Editing a nanobody against a DUF2384 domain-containing protein

Our target is a DUF2384 domain-containing protein from Pseudoalteromonas.

Here is its sequence: MTRSNVNLESTESALVALKAFFSIMTQWRVSEEEQRILLGNPTNEVFETWKCGEATSLEKDVFMRISYVIGIYKNLMTLFPKQNQANEWLHKPNKAFDGSTALGLMLLGQTVHLREVRRYLDAQL

And here is the starting nanobody, numbered straight along the chain rather than by an antibody scheme: QVQLVESGGGLVQAGGSLRLSCAASGFTNGFYIMRWYRQAPGKEREWVAAIDNLFSFTYYADSVKGRFTISRDNAKNTVYLQMNSLKPEDTAVYYCNVRIFGTGPGGRDYWGQGTQVTVSA

Predicted starting complex, target first:
């Protein structure tokens, strides 16, 4: 956490980003433990604060992670004619990921893994 | 380059309605939040309402909740502020703002030039 004088724009940005992230997690059916990994392994207490809409700010890395997740979501909605197909793609084994799922790659826990999935989908557009 | 153009301001009697528009251009494929702010003479600029471009979640300041409605048209990249039950206290220059979330956290703000709303008693 940064300094006690967090400005209101930073708080709004955190709230907006997290609300979008959690809406995506519901659609993709990603478990709360998996969600924590995607967010960079916040403590359970911090994670619950984020879920309740009580975040005051987010670190740069967390914003980057959410941005990649949103980008993946948007690319899937462009690539697939039906939303359920888009939402299920993460869970299907994929030859591009050596038989693993995209979610499995994302759950390796580093920001670079989210970027790799995002870049793969960017190339499919 | 990101550009925001507000329109729809004007003079209206208390109890009346106005609809503001903000046409946005110069950005695509991204996550962003469109916002309305207002500034009355001699006062600090204050936030009024916001809407995101992914799920269209809306947010309102307490002072306008129930009277103002923010909405957007994805196809036109345009955001609207429907202002009902206007009061003289709503008199201000209304500014459109977008915060674009890129690779950098917090993103970057872009502002329109503003449109005057005057509510007479």
């Amino acid at each position: 956490m940064t300094r006690s004088n967090v400005n209101l724009e930073s708080t709004e940005s955190a709230l907006v980003a997290l609300k979008a992230f959690f809406s995506i997690m519901t659609q993709w059916r990603v478990s709360e433990e998996e969600q924590r990994i995607l967010l960079g392994n916040p403590t359970n207490e911090v994670f619950e604060t984020w879920k309740c809409g009580e975040a005051t700010s987010l670190e740069k890395d967390v914003f980057m992670r959410i941005s990649y997740v949103i980008g993946i979501y948007k690319n899937l909605m462009t690539l697939f004619p039906k939303q359920n197909q888009a939402n299920e793609w993460l869970h299907k084994p994929n030859k591009a990921f050596d038989g693993s799922t995209a979610l499995g790659l994302m759950l390796l826990g580093q920001t670079v893994h989210l970027r790799e999935v995002r870049r793969y989908l960017d190339a499919q557009l | 380059q990101v550009q925001l153009v507000e329109s729809g301001g004007g003079l209206v009697q208390a109890g009346g309605s106005l609809r503001l528009s903000c046409a946005a251009s110069g950005f695509t494929n991204g996550f962003y939040i469109m916002r309305w702010y207002r500034q009355a003479p001699g006062k600090e600029r204050e936030w009024v309402a916001a809407i995101d471009n992914l799920f269209s979640f809306t947010y309102y300041a307490d002072s306008v909740k129930g009277r103002f409605t923010i909405s957007r048209d994805n196809a036109k990249n345009t955001v609207y502020l429907q202002m009902n039950s206007l009061k003289p206290e709503d008199t201000a220059v209304y500014y459109c703002n977008v915060r674009i979330f890129g690779t950098g956290p917090g993103g970057r703000d872009y502002w329109g030039q503003g449109t005057q709303v005057t509510v007479s008693a």

Every structure and binding outcome here is a computed prediction, with no experiment behind it.

We begin with D109→S, in the binder's CDR3 loop, where the aspartate sits close to another negative charge, target E9. Note that this edit is expected to strengthen the complex. The serine makes no steady contact with the target, but binder R35 gains a salt bridge to target E9. Removing the repulsion probably makes that glutamate easier to accommodate. This becomes our working design, the one we edit and compare against.

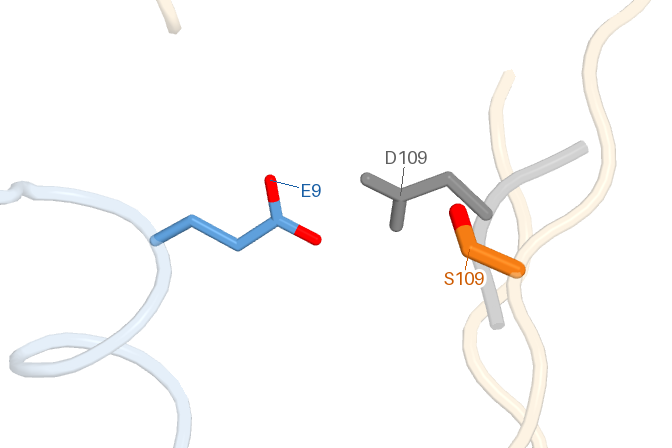
The D109→S edit beside target E9, with the old side chain in gray, the new one in orange and the target in blue. The close-ups each come from a single predicted structure, whose polar contacts are dashed; the text follows the consensus of the predictions, so the two can differ.

Next comes L54→A, in CDR2, where the leucine rests against target Y73 and K74. Binding-wise, this candidate is predicted to be severely impaired. It has no reliable placement on the target, so we have no new contacts to read. A reasonable inference is that alanine's methyl group cannot cover the surface that leucine does. We keep the leucine.

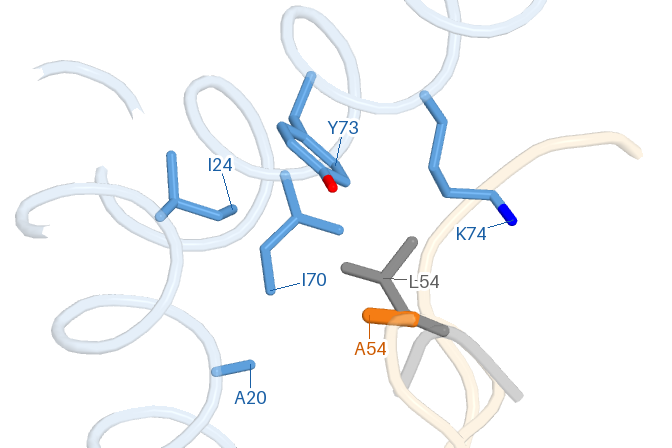
The L54→A edit with target A20, I24, I70, Y73 and K74.

Now take A50→I, also in CDR2, where the alanine just grazes target E12. This one is a drop, predicted to bind worse. The isoleucine does press against target E12 and V16, but the nanobody shifts. Binder F31 comes off target V16, binder R35 loses its salt bridge to target E12, and binder F57 leaves target S23. The branched side chain seems to act as a wedge, gaining contact at its neighbors' expense.

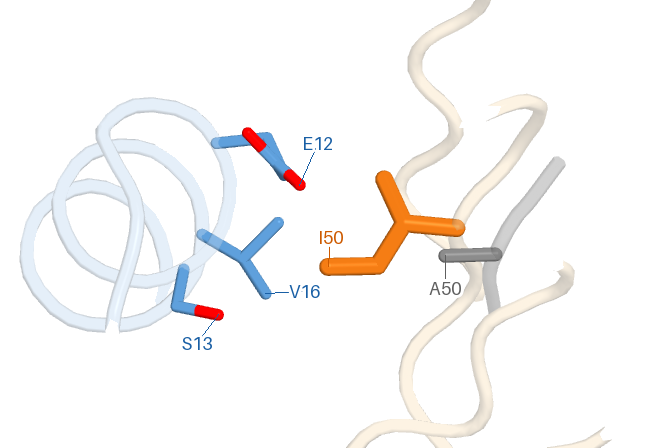
The A50→I edit with target E12, S13 and V16.

Our next candidate is N29→D + R99→Y + P105→E. In CDR1, N29 has no regular partner. In CDR3, R99 forms a salt bridge with target E9 and both touches and hydrogen-bonds to target S13, while P105 lies against target K60. The combination is expected to strengthen the complex, and all three edits enter the working design.

Binder D29 now pairs with target K74, binder Y99 rests on target S13, and binder F101 picks up target A17. Binder E105 finds no lasting contact, and neither binder position 99 nor R35 pairs with target E9 any longer. The new charge pair and aromatic packing may outweigh those losses, but we cannot credit any one edit.

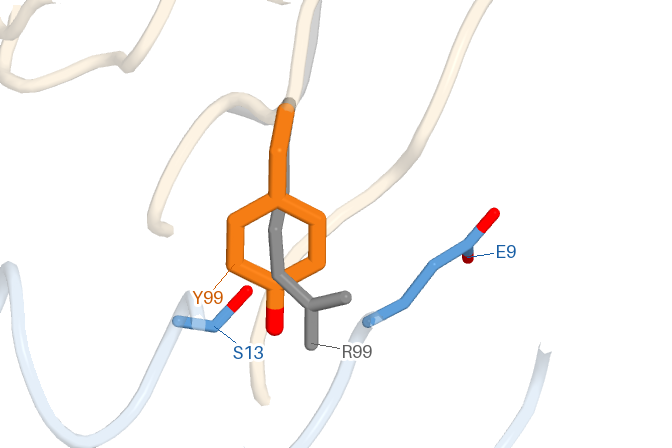
The R99→Y edit with target E9 and S13.

Back in CDR2, consider F57→Y. The phenylalanine lies across target K19 and S23. Binding-wise, the prediction is essentially unchanged. Tyrosine preserves that packing and adds a hydrogen bond to target S23, while binder R35 regains its salt bridge with target E9. Polar groups give up water to pair with each other, which may be why these additions bring no clear benefit. The working design keeps F57.

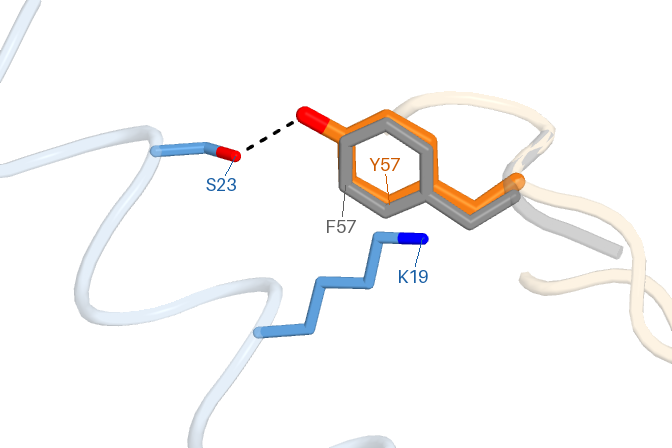
The F57→Y edit with target K19 and S23.

That same edit now appears in R35→S + F55→V + F57→Y. Beforehand, R35 in CDR1 pairs with target E12, F55 in CDR2 nestles among target A20, S23, I24 and Y73, and binder F57 covers target K19 and S23. We drop this candidate, since it is predicted to bind far worse. No trustworthy bound arrangement emerges. Because F57→Y is neutral alone, suspicion falls on the lost charge at binder position 35, the lost ring at 55, or both.

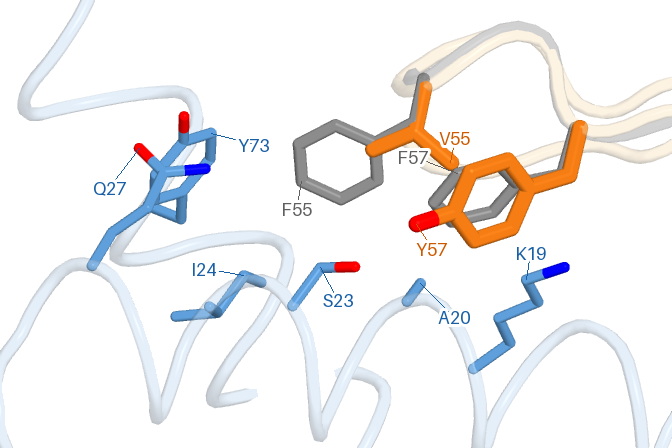
The F55→V + F57→Y edits, laid onto the earlier design's pose, with target K19, A20, S23, I24, Q27 and Y73.

Now consider R35→Q + F55→L + G102→I. Binder R35 and F55 start with the partners we just saw, and G102 in CDR3 hydrogen-bonds through its backbone to target S67. Note that these edits are expected to weaken the complex greatly. The glutamine hydrogen-bonds to target S13 in place of the salt bridge, the leucine reaches only target A20 and Y73, and the isoleucine holds no steady contact. Thinner packing, the missing charge and the lost backbone bond could each contribute. None of these edits goes forward.

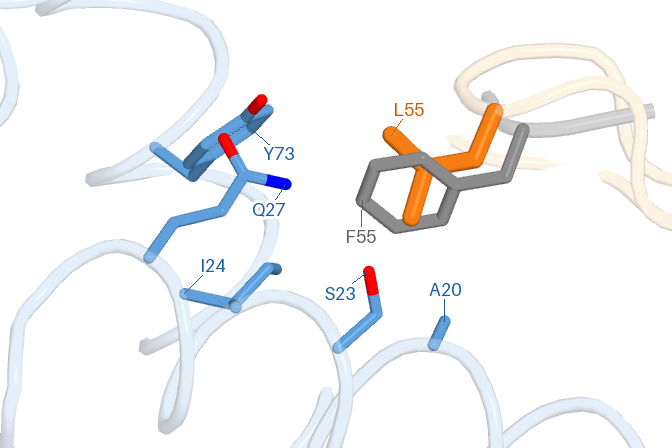
The F55→L edit with target A20, S23, I24, Q27 and Y73.

What about F31→L, in CDR1? The phenylalanine spans target V16, A20 and I70, all nonpolar residues on helices. In terms of predicted binding, this candidate is impaired. Leucine retains only target I70. Being hydrophobic is apparently not enough here, and the patch seems to need the reach and breadth of the ring. Binder F31 stays.

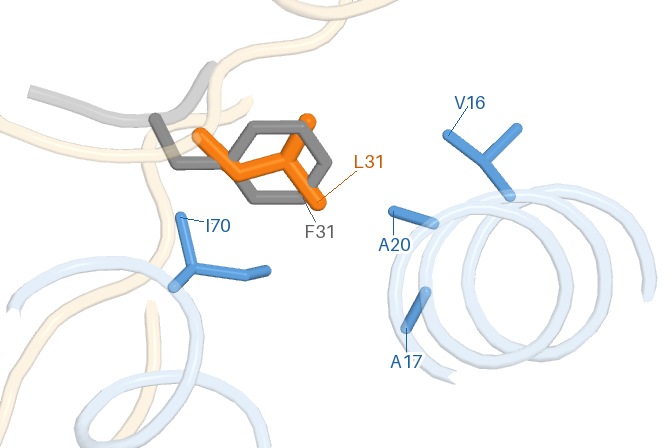
The F31→L edit with target V16, A17, A20 and I70.

We turn to D52→E, in CDR2, where the aspartate only brushes target V16. This one is a keeper, predicted to bind better, and it joins the working design. The glutamate settles against target V16, and binder Y59 gains contact with target L15. Since the charge is the same, the likely benefit is the extra methylene group. Even a charged side chain has a carbon stem that can lie against a valine.

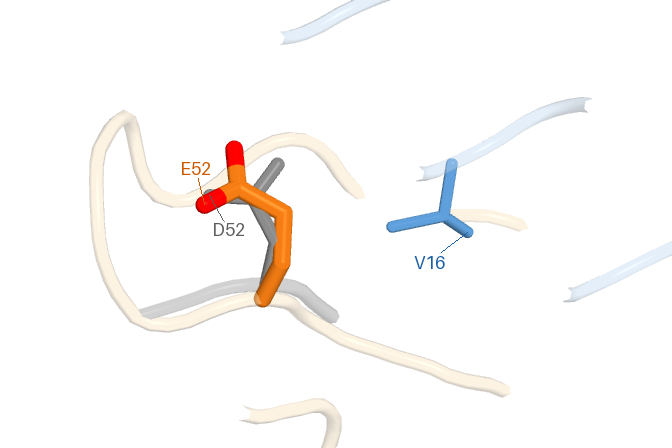
The D52→E edit with target V16.

The next candidate is F55→L + F101→W + G104→Q. Binder F55 sits against target A20, S23, I24 and Y73. In CDR3, F101 contacts target A17 and F63, and G104 skims target K60, M64 and Y68. Together, the edits are expected to weaken the complex substantially, so we leave them behind.

The leucine holds only target Y73. The tryptophan keeps target F63 but trades A17 for S13, and the glutamine's position gains a backbone hydrogen bond with target K60. Elsewhere, binder F31 loses target A20, and binder G102 loses its bond to target S67. The fit seems disturbed across all three loops, though this candidate alone cannot tell us which edit is responsible.

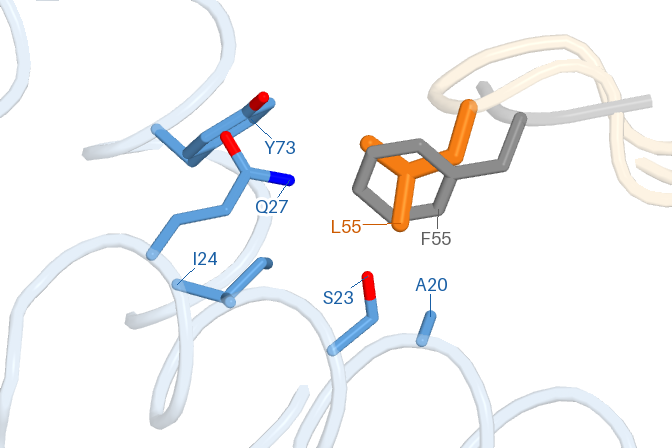
The F55→L edit in this combination, with target A20, S23, I24, Q27 and Y73.

Staying in CDR3, we have T103→P. The threonine makes only glancing contact with target S67 and Y68. The prediction is no real gain, no real loss. Proline does lean on target Y68, so the loop apparently tolerates its rigid ring, but the contacts do not explain why the added packing earns nothing. We stay with threonine.

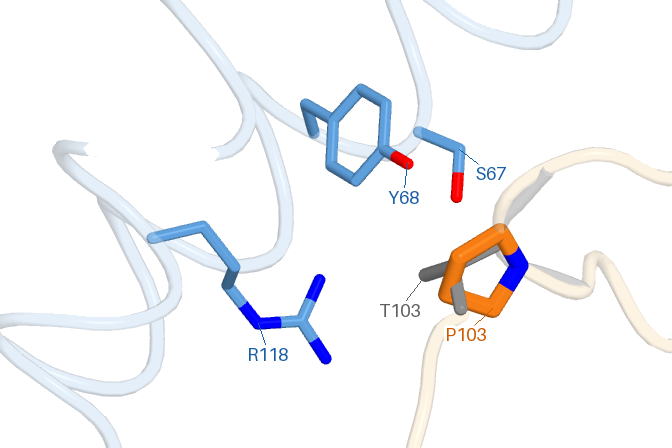
The T103→P edit with target S67, Y68 and R118.

One residue along is G104→S, replacing the glycine that lightly touches target K60, M64 and Y68. Note that this edit is expected to leave the complex about as strong as before. Serine merely brushes target K60. This position probably lies at the fringe of the interface, where a small side chain matters little. The working design retains glycine.

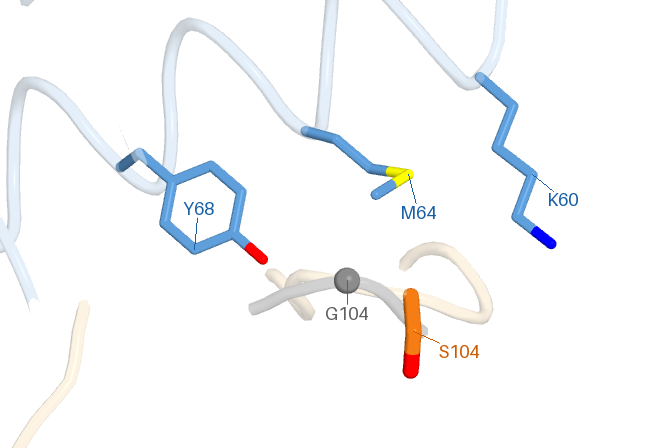
The G104→S edit with target K60, M64 and Y68.

Now we see F55→L on its own, again starting from a ring that contacts target A20, S23, I24 and Y73. Binding-wise, the candidate is predicted to be impaired, and we keep phenylalanine. Leucine touches only target Y73, binder F31 loses target A20, and binder G102 loses its backbone bond to target S67.

We saw these same losses with F55→L + F101→W + G104→Q, so the leucine is enough to produce them. That suggests the ring helps seat the other loops. The larger predicted penalty for that combination suggests its other edits add harm as well.

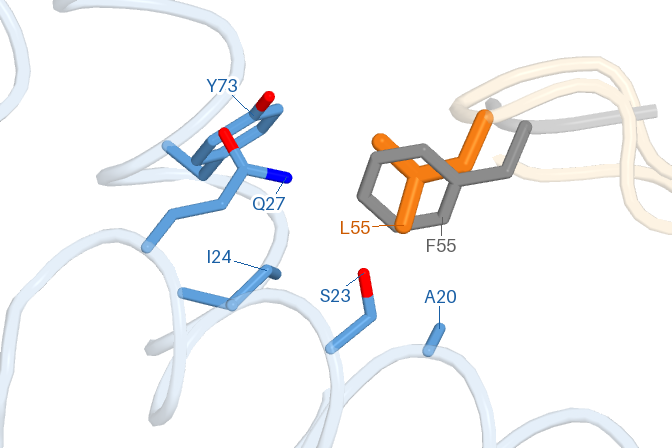
The F55→L edit alone, with target A20, S23, I24, Q27 and Y73.

Further along CDR2 is Y59→F. The tyrosine lies against target L15, V16 and K19. Call this one a draw, with predicted binding about the same. Phenylalanine holds on to target V16 and K19 and lets go of L15. The ring presumably does most of the work, with little owed to the hydroxyl. Binder Y59 remains.

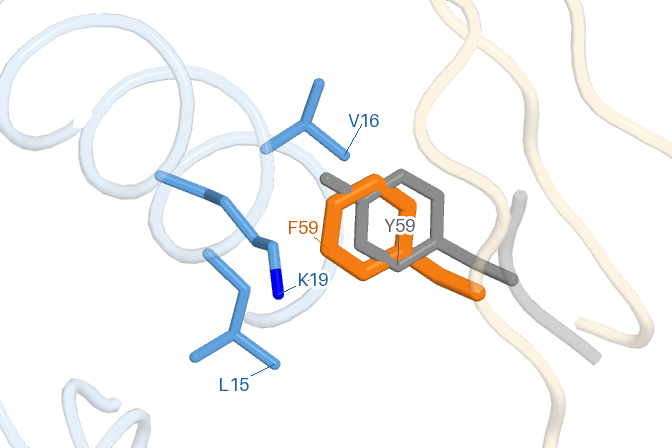
The Y59→F edit with target L15, V16 and K19.

We return to CDR1 for R35→K. In the working design, the arginine has a salt bridge to target E12 and a hydrogen bond to target S13. This edit is expected to strengthen the complex, and we carry it forward. Lysine keeps the hydrogen bond but gives up the salt bridge. Meanwhile binder F101 gains target S67, and binder Y59 loses target L15. The contacts do not fully explain the improvement. Perhaps a slimmer positive side chain fits more easily while still complementing this acidic stretch of the target.

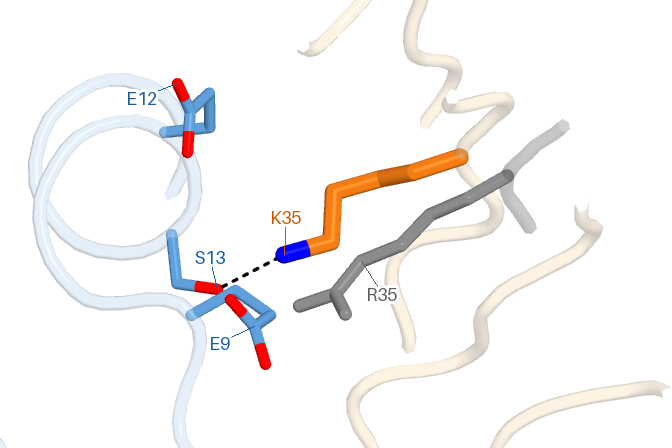
The R35→K edit with target E9, E12 and S13.

Next is L54→K, replacing the CDR2 leucine that sits against target Y73 and K74. As for binding, this candidate is predicted to be badly impaired, so leucine stays. We get no dependable structure of the complex to inspect. Lysine would bring a positive charge close to target K74, which could be unfavorable. But alanine also fares poorly here, so the shared explanation is probably the loss of leucine's branched, nonpolar bulk.

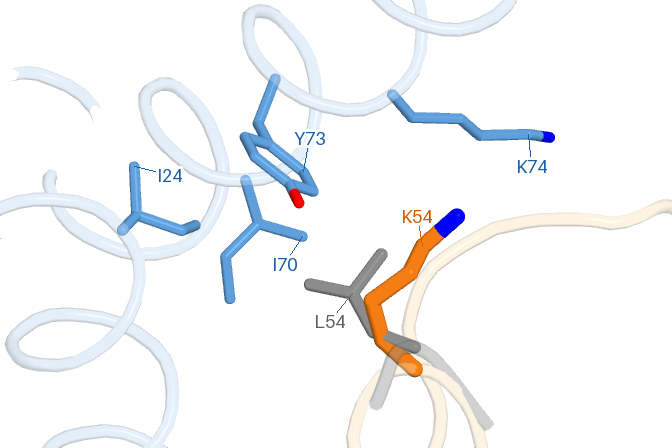
The L54→K edit with target I24, I70, Y73 and K74.

Nearby we have F57→M, at the ring that covers target K19 and S23. This candidate shows neither a clear gain nor a clear loss in predicted binding. Methionine maintains contact with target K19 but not S23. Taken with the tyrosine result, this suggests that several sizable side chains can serve by lying along that lysine. We keep F57.

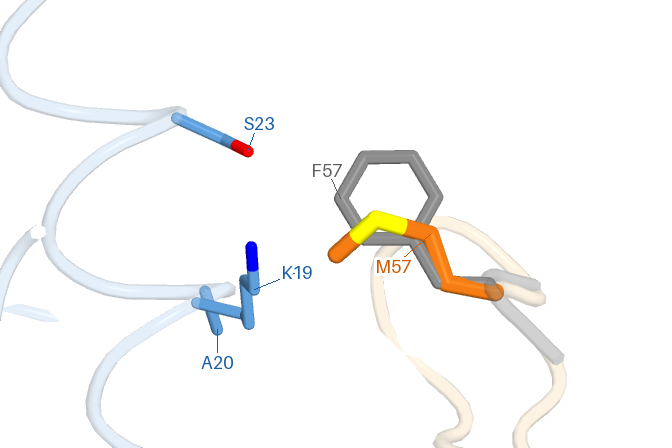
The F57→M edit with target K19, A20 and S23.

Now take F101→Y, in CDR3, where the phenylalanine is tucked against target A17, F63 and S67. Note that this edit is expected to weaken the complex. Tyrosine keeps target A17 and F63, touches target S13 and hydrogen-bonds to its backbone, but loses target S67. The hydroxyl may draw the ring out of its preferred position, or cost more to bury than the bond repays. Phenylalanine stays.

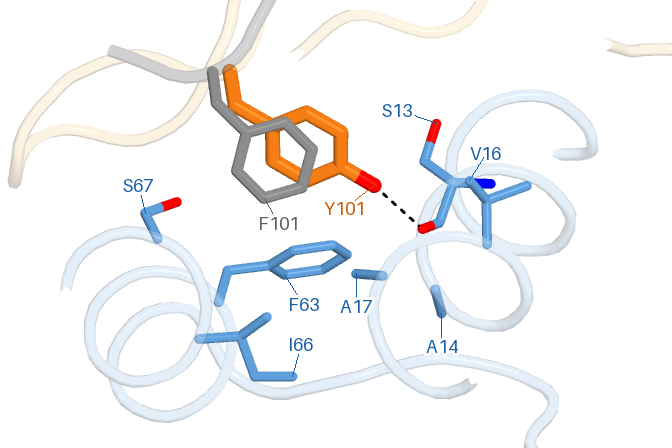
The F101→Y edit with surrounding target residues, including S13, A17, F63 and S67.

That leaves our best design, which carries N29→D + R35→K + D52→E + R99→Y + P105→E + D109→S. Its interface is modelled with confidence, and it is predicted to bind far better than the starting nanobody.

Here is its sequence: QVQLVESGGGLVQAGGSLRLSCAASGFTDGFYIMKWYRQAPGKEREWVAAIENLFSFTYYADSVKGRFTISRDNAKNTVYLQMNSLKPEDTAVYYCNVYIFGTGEGGRSYWGQGTQVTVSA

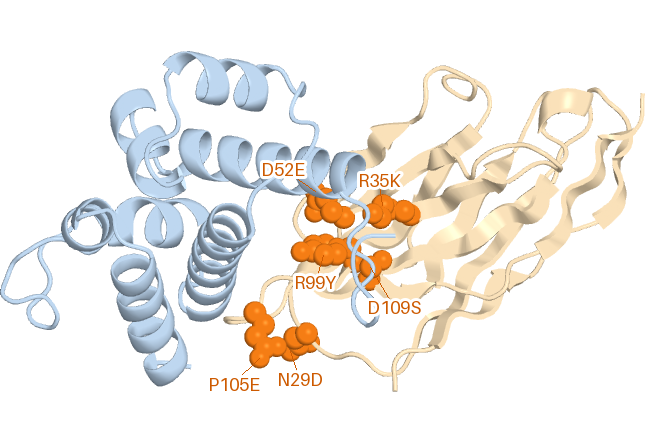
The whole final complex, with the target in pale blue, the binder in pale orange and the side chains that differ from the start as orange spheres.

So what does this target want from a binder? The predictions favor well-fitted nonpolar side chains against its helices. Binder F31 covers target A20 and I70, and binder L54 meets target Y73 and K74. Binder F55 sits among target A20, S23, I24 and Y73, and binder F101 lies against target A17, F63 and S67. Binder positions 57 and 59 accept the other bulky side chains tried, and 103 and 104 tolerate proline and serine respectively.

Around that core, the predictions favor a binder with lysine at 35 near target S13, glutamate at 52 reaching target V16, and neutral serine at 109. They also favor binder D29, Y99 and E105, though only as a set.

They argue against shrinking the core side chains, adding a charge at binder position 54 or a hydroxyl at 101, crowding position 50, and placing an acid beside target E9. An extra hydrogen bond or salt bridge does not guarantee better predicted binding, so the safer changes appear to be those that leave the nonpolar core seated.